# Nanobody substitutions at the interface with TFB5

The target is general transcription and DNA repair factor IIH subunit TFB5 from *Solanum*.

Target sequence: MVNAVKGLYLSCDIPMTQFIINMNASLPQSQKFIIHVLDNTHLFVRSDMAGMIRSAISDFRDANTYEKPA

Starting nanobody, numbered sequentially along the chain: QWQLVESGGGLVQAGGSLRLSCTASGFAISRFVLGWYRQTAGNEREWVAAISTRGRTAYADSVKGRFTISRDNAKNTVYLQMNSLKPEDTAVYYCAALGRPSPYYSTYKVYWGQGTPVTVSS

Predicted structure:
Amino acid sequence: MVNAVKGLYLSCDIPMTQFIINMNASLPQSQKFIIHVLDNTHLFVRSDMAGMIRSAISDFRDANTYEKPA
Amino acid sequence: QWQLVESGGGLVQAGGSLRLSCTASGFAISRFVLGWYRQTAGNEREWVAAISTRGRTAYADSVKGRFTISRDNAKNTVYLQMNSLKPEDTAVYYCAALGRPSPYYSTYKVYWGQGTPVTVSS
Repeated sequence: MVNAVKGLYLSCDIPMTQFIINMNASLPQSQKFIIHVLDNTHLFVRSDMAGMIRSAISDFRDANTYEKPA
Repeated sequence: QWQLVESGGGLVQAGGSLRLSCTASGFAISRFVLGWYRQTAGNEREWVAAISTRGRTAYADSVKGRFTISRDNAKNTVYLQMNSLKPEDTAVYYCAALGRPSPYYSTYKVYWGQGTPVTVSS
């Protein structure tokens, strides 16, 4: 219950969700971080990986120039 | 072969400071998101901080304002500056790297260090 493995919900656009799925698929089974692919814009990931995943997301967004932070 | 080696851990009194270092060999950190984790006895590893390839940082709520992550790509090293240490910060600290080792390679890798112990006494 309270001490179960925790996950975090991620909501992303379709290209970002596919990027994350592809990254996870390339990892060995013991290092995979996706608990569930909910749909093409929603993922449930290991909570201990959320910080690293969000950082990878920010790098992916920066490499694609259509949305730049100010 | 690849390796991540942490250093700088030790015993420190509450309110004190430590700076952890983690140096990579066998790969360049420039293409990697870097992070620090910690683990206490009987618990799962807890994420502490991350820094993107472009230097954007993120922190767990429990360490915000006290810990600072930084990277020096030229030295192939990631740092964790820990200030205002509390006994609850006592843990083994691990560095981690997530990224693609080469621009010609489509696969991602996660590398982990062996850990450096930190003890904060009151």

All structures and binding effects described here are predicted by computation, and none has been measured experimentally.

## 1. Leu98 to Val

Changing Leu98 to Val in CDR3 is predicted to impair binding relative to the starting design, the initial reference. Leucine rests against the target's Met23 and Met52, whereas the mutant has no reliably modelled pose. Valine is also hydrophobic, but may be too short to reach both methionines.

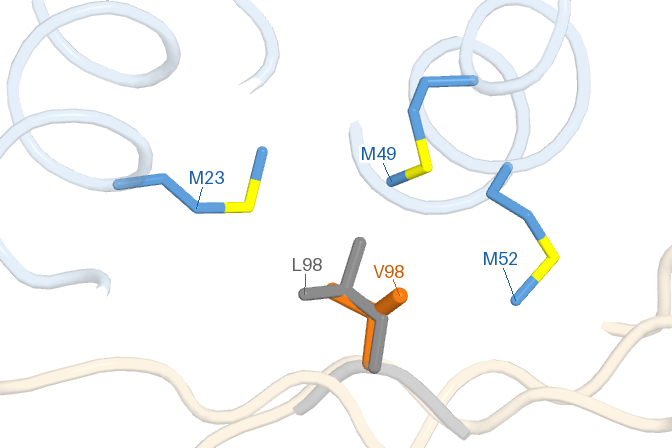
Leu98 to Val, with the old side chain in gray, the new one in orange, and target Met23, Met49 and Met52 in blue. The close-ups each come from a single predicted structure, whose polar contacts are dashed; the discussion ignores those that don't recur across predictions.

## 2. Ser52 to Thr

In CDR2, Ser52 to Thr is predicted to be harmless but brings no gain, so the reference stands. Serine only grazes target Ser55 and Asp59, while threonine sits more fully against both. There appears to be room for an extra methyl group beside the hydroxyl.

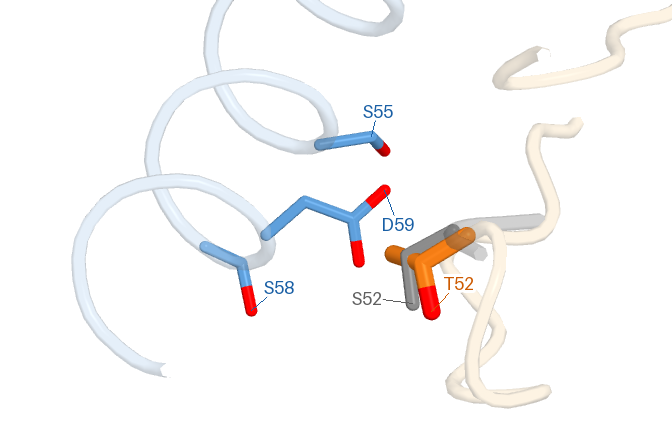
Ser52 to Thr beside target Ser55, Ser58 and Asp59.

## 3. Ala50 to Met and Tyr108 to Met

The mutant combining Ala50 to Met in CDR2 with Tyr108 to Met in CDR3 scores below the reference. Ala50 lightly contacts target Gly51, Met52 and Ser55, while Tyr108 lies against target Phe19 and Met23 and hydrogen-bonds through its backbone to Ser26. The mutant cannot be placed with confidence. Crowding at position 50, loss of the aromatic ring, or both could be responsible.

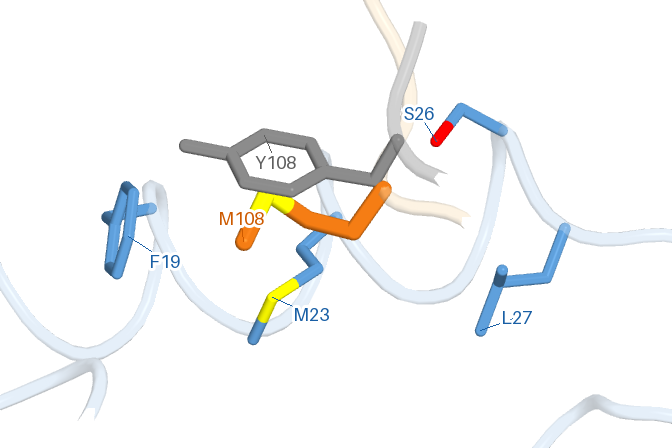
Tyr108 to Met, overlaid on the reference pose, with target Phe19, Met23, Ser26 and Leu27.

## 4. Leu98 to Tyr and Thr107 to Asn

Together, the CDR3 substitutions Leu98 to Tyr and Thr107 to Asn are predicted to be harmful. In the reference, Leu98 meets target Met23 and Met52, and Thr107 meets target Ser26; the mutant's contacts are uncertain. A rigid, polar-tipped ring may fit poorly between the methionines, but its effect cannot be separated from the asparagine's.

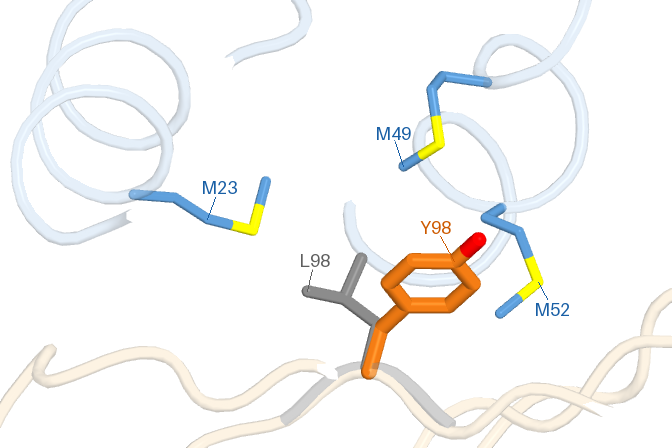
Leu98 to Tyr, overlaid on the reference pose, with target Met23, Met49 and Met52.

## 5. Gly35 to Leu

Gly35 to Leu, in CDR1, gives a poorer predicted binder. Glycine lies just within reach of target Met52, and no dependable pose emerges with leucine. Having no side chain here may leave space that the methionine needs.

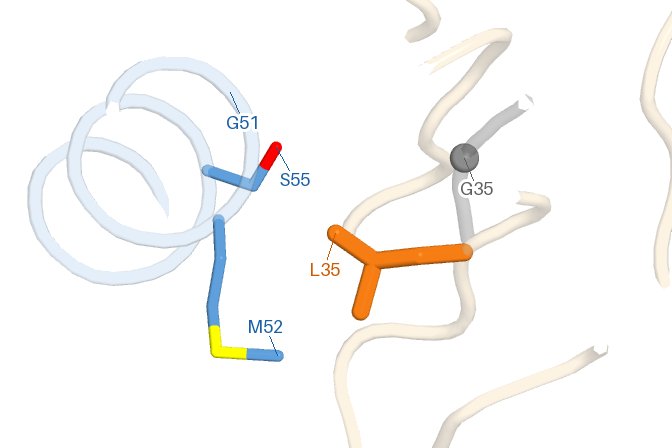
Gly35 to Leu near target Gly51, Met52 and Ser55.

## 6. Ile51 to Ser

With Ile51 to Ser in CDR2, the mutant scores about level with the reference and is not carried forward. Either residue makes only marginal contact with target Ser55, although the binder's neighbouring Ser52 now settles against that serine. The interface seems to depend little on the side chain at position 51.

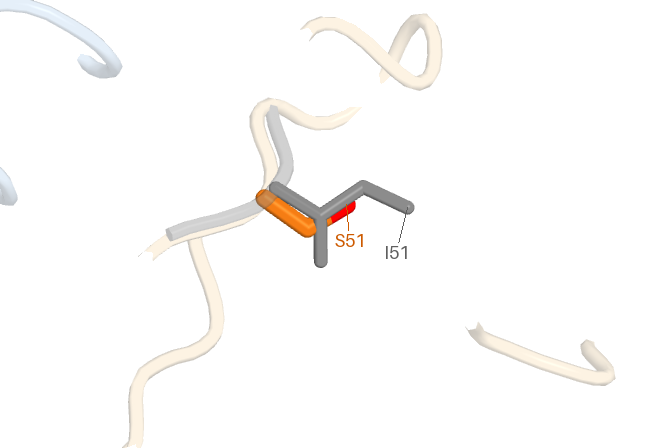
Ile51 to Ser, with no target residue near enough to be shown.

## 7. Ser52 to Lys

Substituting Ser52 to Lys is predicted to impair binding. Serine sits at the edge of contact with target Ser55 and Asp59, while the mutant has no well-defined placement. Although lysine could in principle pair with the aspartate, it may be too long for a position so close to the target helix.

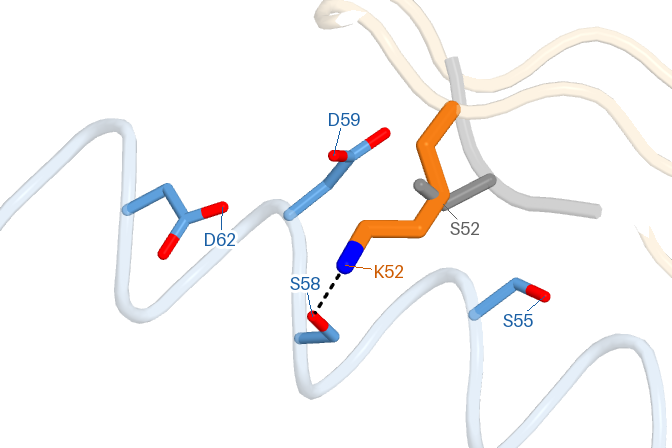
Ser52 to Lys with target Ser55, Ser58, Asp59 and Asp62.

## 8. Tyr108 to Trp

Tyr108 to Trp is predicted to improve binding, and this mutant becomes the reference. Tryptophan preserves the contacts with target Phe19 and Met23 and the backbone hydrogen bond to Ser26, though the binder's Thr107 loses its contact with that serine. Since position 108 keeps the same partners, the gain may come from the broader indole ring covering the hydrophobic patch more effectively.

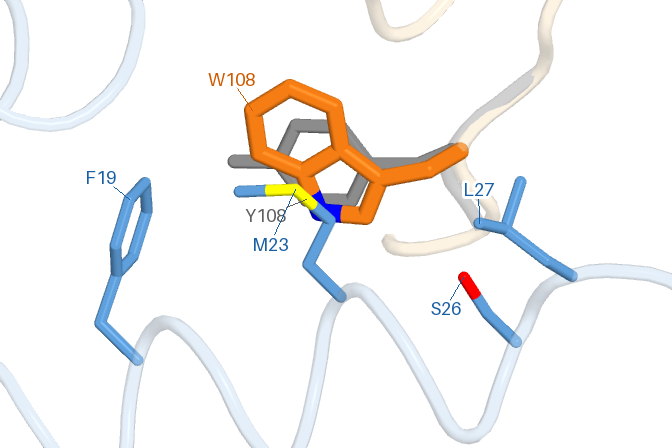
Tyr108 to Trp beside target Phe19, Met23, Ser26 and Leu27.

## 9. Leu34 to Tyr

The CDR1 mutant Leu34 to Tyr scores far below the new reference. Leucine has only a glancing contact with target Met52, and the mutant yields no trustworthy pose, so the contacts explain little. This side chain usually points into the nanobody core, where tyrosine could disturb the fold.

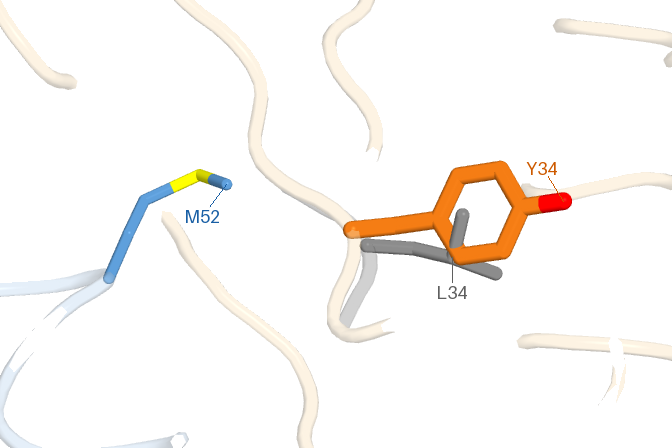
Leu34 to Tyr with target Met52.

## 10. Gly35 to Pro

Gly35 to Pro is predicted to be very harmful. Glycine's faint contact with target Met52 gives way to an unresolved binding mode. Proline adds bulk, as leucine does, but also restricts the backbone and removes an amide hydrogen, which may distort the strand.

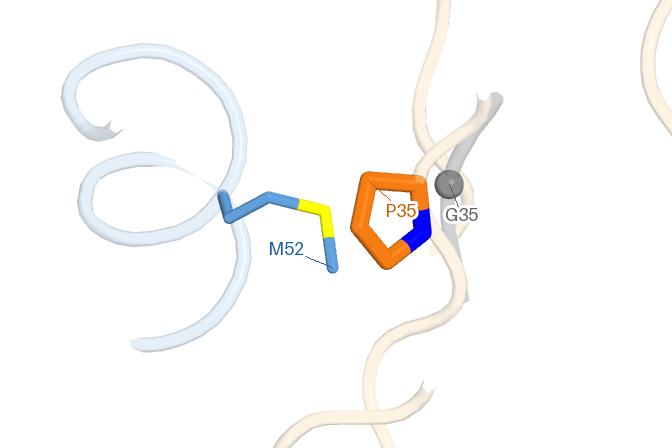
Gly35 to Pro, overlaid on the reference pose, near target Met52.

## 11. Ala97 to Tyr and Leu98 to Met

Pairing Ala97 to Tyr with Leu98 to Met in CDR3 produces a much poorer predicted binder. Ala97 skims target Met52 and Leu98 engages both Met23 and Met52, but the mutant cannot be positioned reliably. Replacing a methyl group with an aromatic side chain is the more drastic change, although either substitution could contribute.

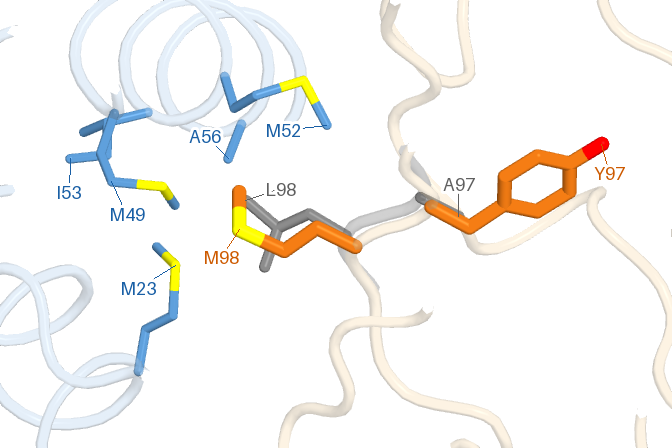
Ala97 to Tyr and Leu98 to Met with target Met23, Met49, Met52, Ile53 and Ala56.

## 12. Thr53 to Asp

In CDR2, Thr53 to Asp is predicted to impair binding severely. Threonine lies against target Asp59 and hydrogen-bonds to it through both backbone and side chain. No convincing pose is found with aspartate, plausibly because the two negative charges repel.

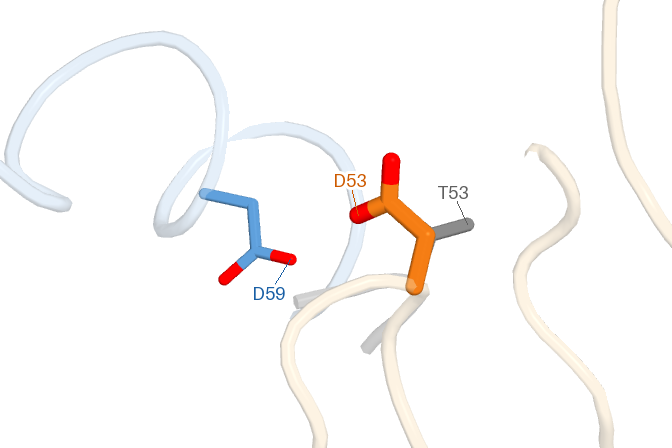
Thr53 to Asp beside target Asp59.

## 13. Thr53 to Tyr

The Thr53 to Tyr mutant scores below the reference. Tyrosine stays against target Asp59 and keeps the backbone hydrogen bond, but the side-chain bond disappears. The neutral ring apparently offers the carboxylate nothing to replace threonine's nearby hydroxyl.

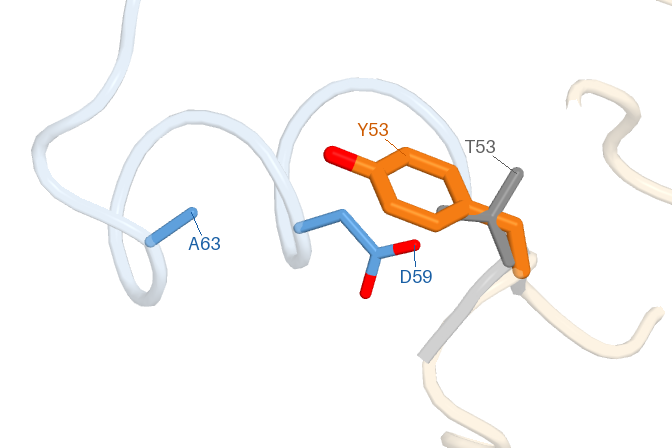
Thr53 to Tyr with target Asp59 and Ala63.

## 14. Leu98 to Trp

Leu98 to Trp is predicted to be harmful. Tryptophan retains leucine's contacts with target Met23 and Met52 and also reaches Phe33, Met49 and Ile53, so lost contacts do not explain the result. Taken with the valine mutant, it suggests that the site suits leucine's size and shape, and that a bulkier residue fits only with strain.

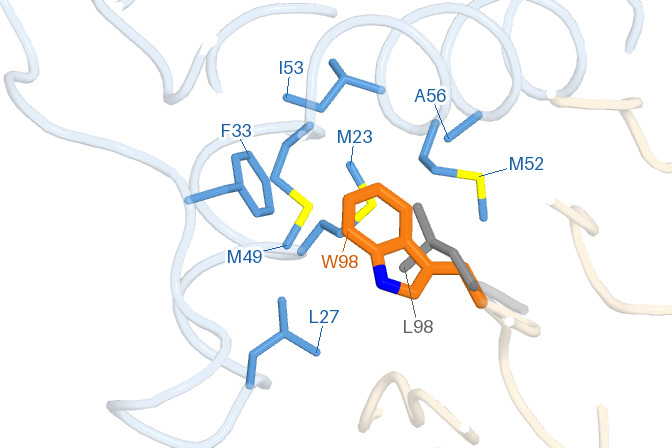
Leu98 to Trp among target Met23, Phe33, Met49, Met52 and Ile53.

## 15. Thr53 to Arg and Tyr105 to Ser

Combining Thr53 to Arg in CDR2 with Tyr105 to Ser in CDR3 gives a far better predicted binder, and both substitutions enter the reference. Arginine keeps the close contact and backbone hydrogen bond with target Asp59, but lacks threonine's side-chain bond. Its positive charge may complement this acidic surface, consistent with the poorer aspartate and tyrosine mutants, although no salt bridge from Arg53 is modelled.

Neither residue at position 105 contacts the target persistently, but serine could act through the conformation of CDR3. The gain cannot be assigned to either substitution alone.

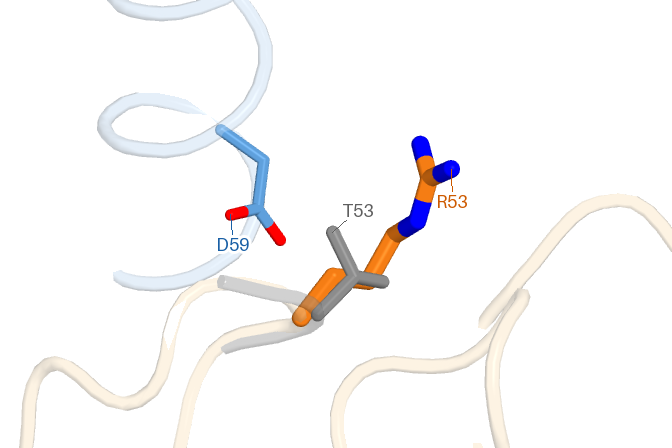
Thr53 to Arg beside target Asp59.

## 16. Ser52 to Asn

Ser52 to Asn scores far below the updated reference. In that reference, Ser52 rests against target Ser55, bonds to it through the backbone, and also hydrogen-bonds to target Asp59. Asparagine keeps the backbone bond and contacts Asp59, but its other hydrogen bond goes to target Ser58.

Elsewhere in the binder, Arg53 gains a salt bridge to target Asp59, Arg54 loses its backbone bond to that aspartate, and Val110 loses its packing against target Gln31. The larger amide seems to disrupt a network worth more than the new salt bridge.

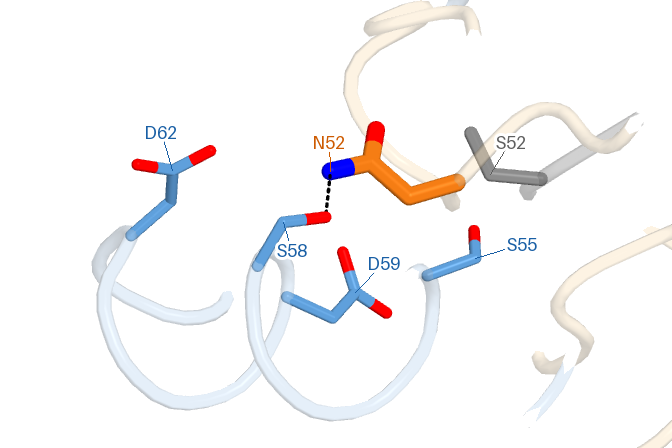
Ser52 to Asn with target Ser55, Ser58, Asp59 and Asp62.

## 17. Val110 to Leu

The CDR3 substitution Val110 to Leu is predicted to be helpful and joins the reference. Like valine, leucine contacts target Gln31 and forms a backbone hydrogen bond to it, but it also extends to target Met49. This added hydrophobic contact probably accounts for the gain.

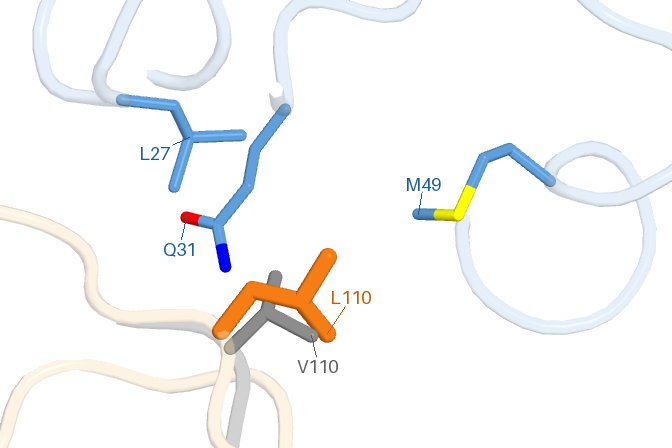
Val110 to Leu near target Leu27, Gln31 and Met49.

## 18. Ser52 to Leu

Changing Ser52 to Leu yields a poorer predicted binder. Serine's hydrogen bonds to target Ser55 and Asp59 are lost, leucine lies against Ser58, Asp59 and Asp62, and the nanobody shifts. Its Val33 leaves target Met52, Ser55 and Ala56 for Asp59, while its framework residues Tyr37 and Glu44 gain hydrogen bonds to the target's Met52 backbone and Ser47, respectively. Leucine's bulk appears to force a less favorable alignment along the helix.

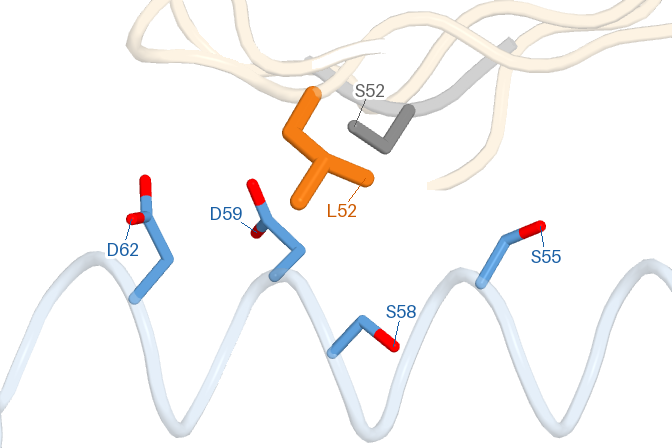
Ser52 to Leu with target Ser55, Ser58, Asp59 and Asp62.

## The resulting design and the preferences of TFB5

The best design carries Thr53 to Arg, Tyr105 to Ser, Tyr108 to Trp and Val110 to Leu. It is a far better predicted binder than the starting nanobody, and its interface is modelled with confidence.

Final sequence: QWQLVESGGGLVQAGGSLRLSCTASGFAISRFVLGWYRQTAGNEREWVAAISRRGRTAYADSVKGRFTISRDNAKNTVYLQMNSLKPEDTAVYYCAALGRPSPYSSTWKLYWGQGTPVTVSS

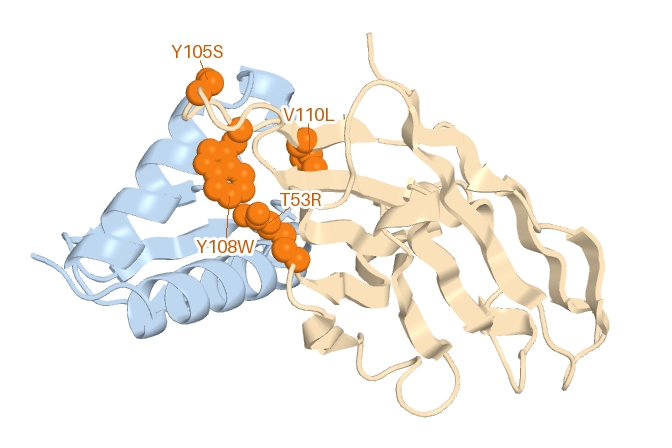
The final complex, with the target in pale blue, the binder in pale orange, and side chains that differ from the start as orange spheres.

Against the target's hydrophobic surface, the predictions favor leucine at binder position 98 for Met23 and Met52, tryptophan at 108 for Phe19 and Met23, and leucine at 110 to reach Met49. The binder's Val33, Tyr37 and Trp47 cover the target helix between Asp48 and Ala56, although alternatives to them are untested.

Against the target's acidic Asp59 and Asp62, the predictions favor a positively charged, hydrogen-bonding CDR2. Binder position 52 suits a small hydroxyl residue, with serine retained and threonine tolerated in the starting design. Arg53 is favored in combination with Ser105, while the unvaried Arg54 and Arg56 form salt bridges to target Asp62.

In the binder, the predictions disfavor lysine, asparagine or leucine at 52, aspartate or tyrosine at 53, tyrosine at 34, leucine or proline in place of Gly35, and either shortening Leu98 to Val or enlarging it to Trp. Added bulk is favored at 108 and 110, where it builds on contacts those positions already make.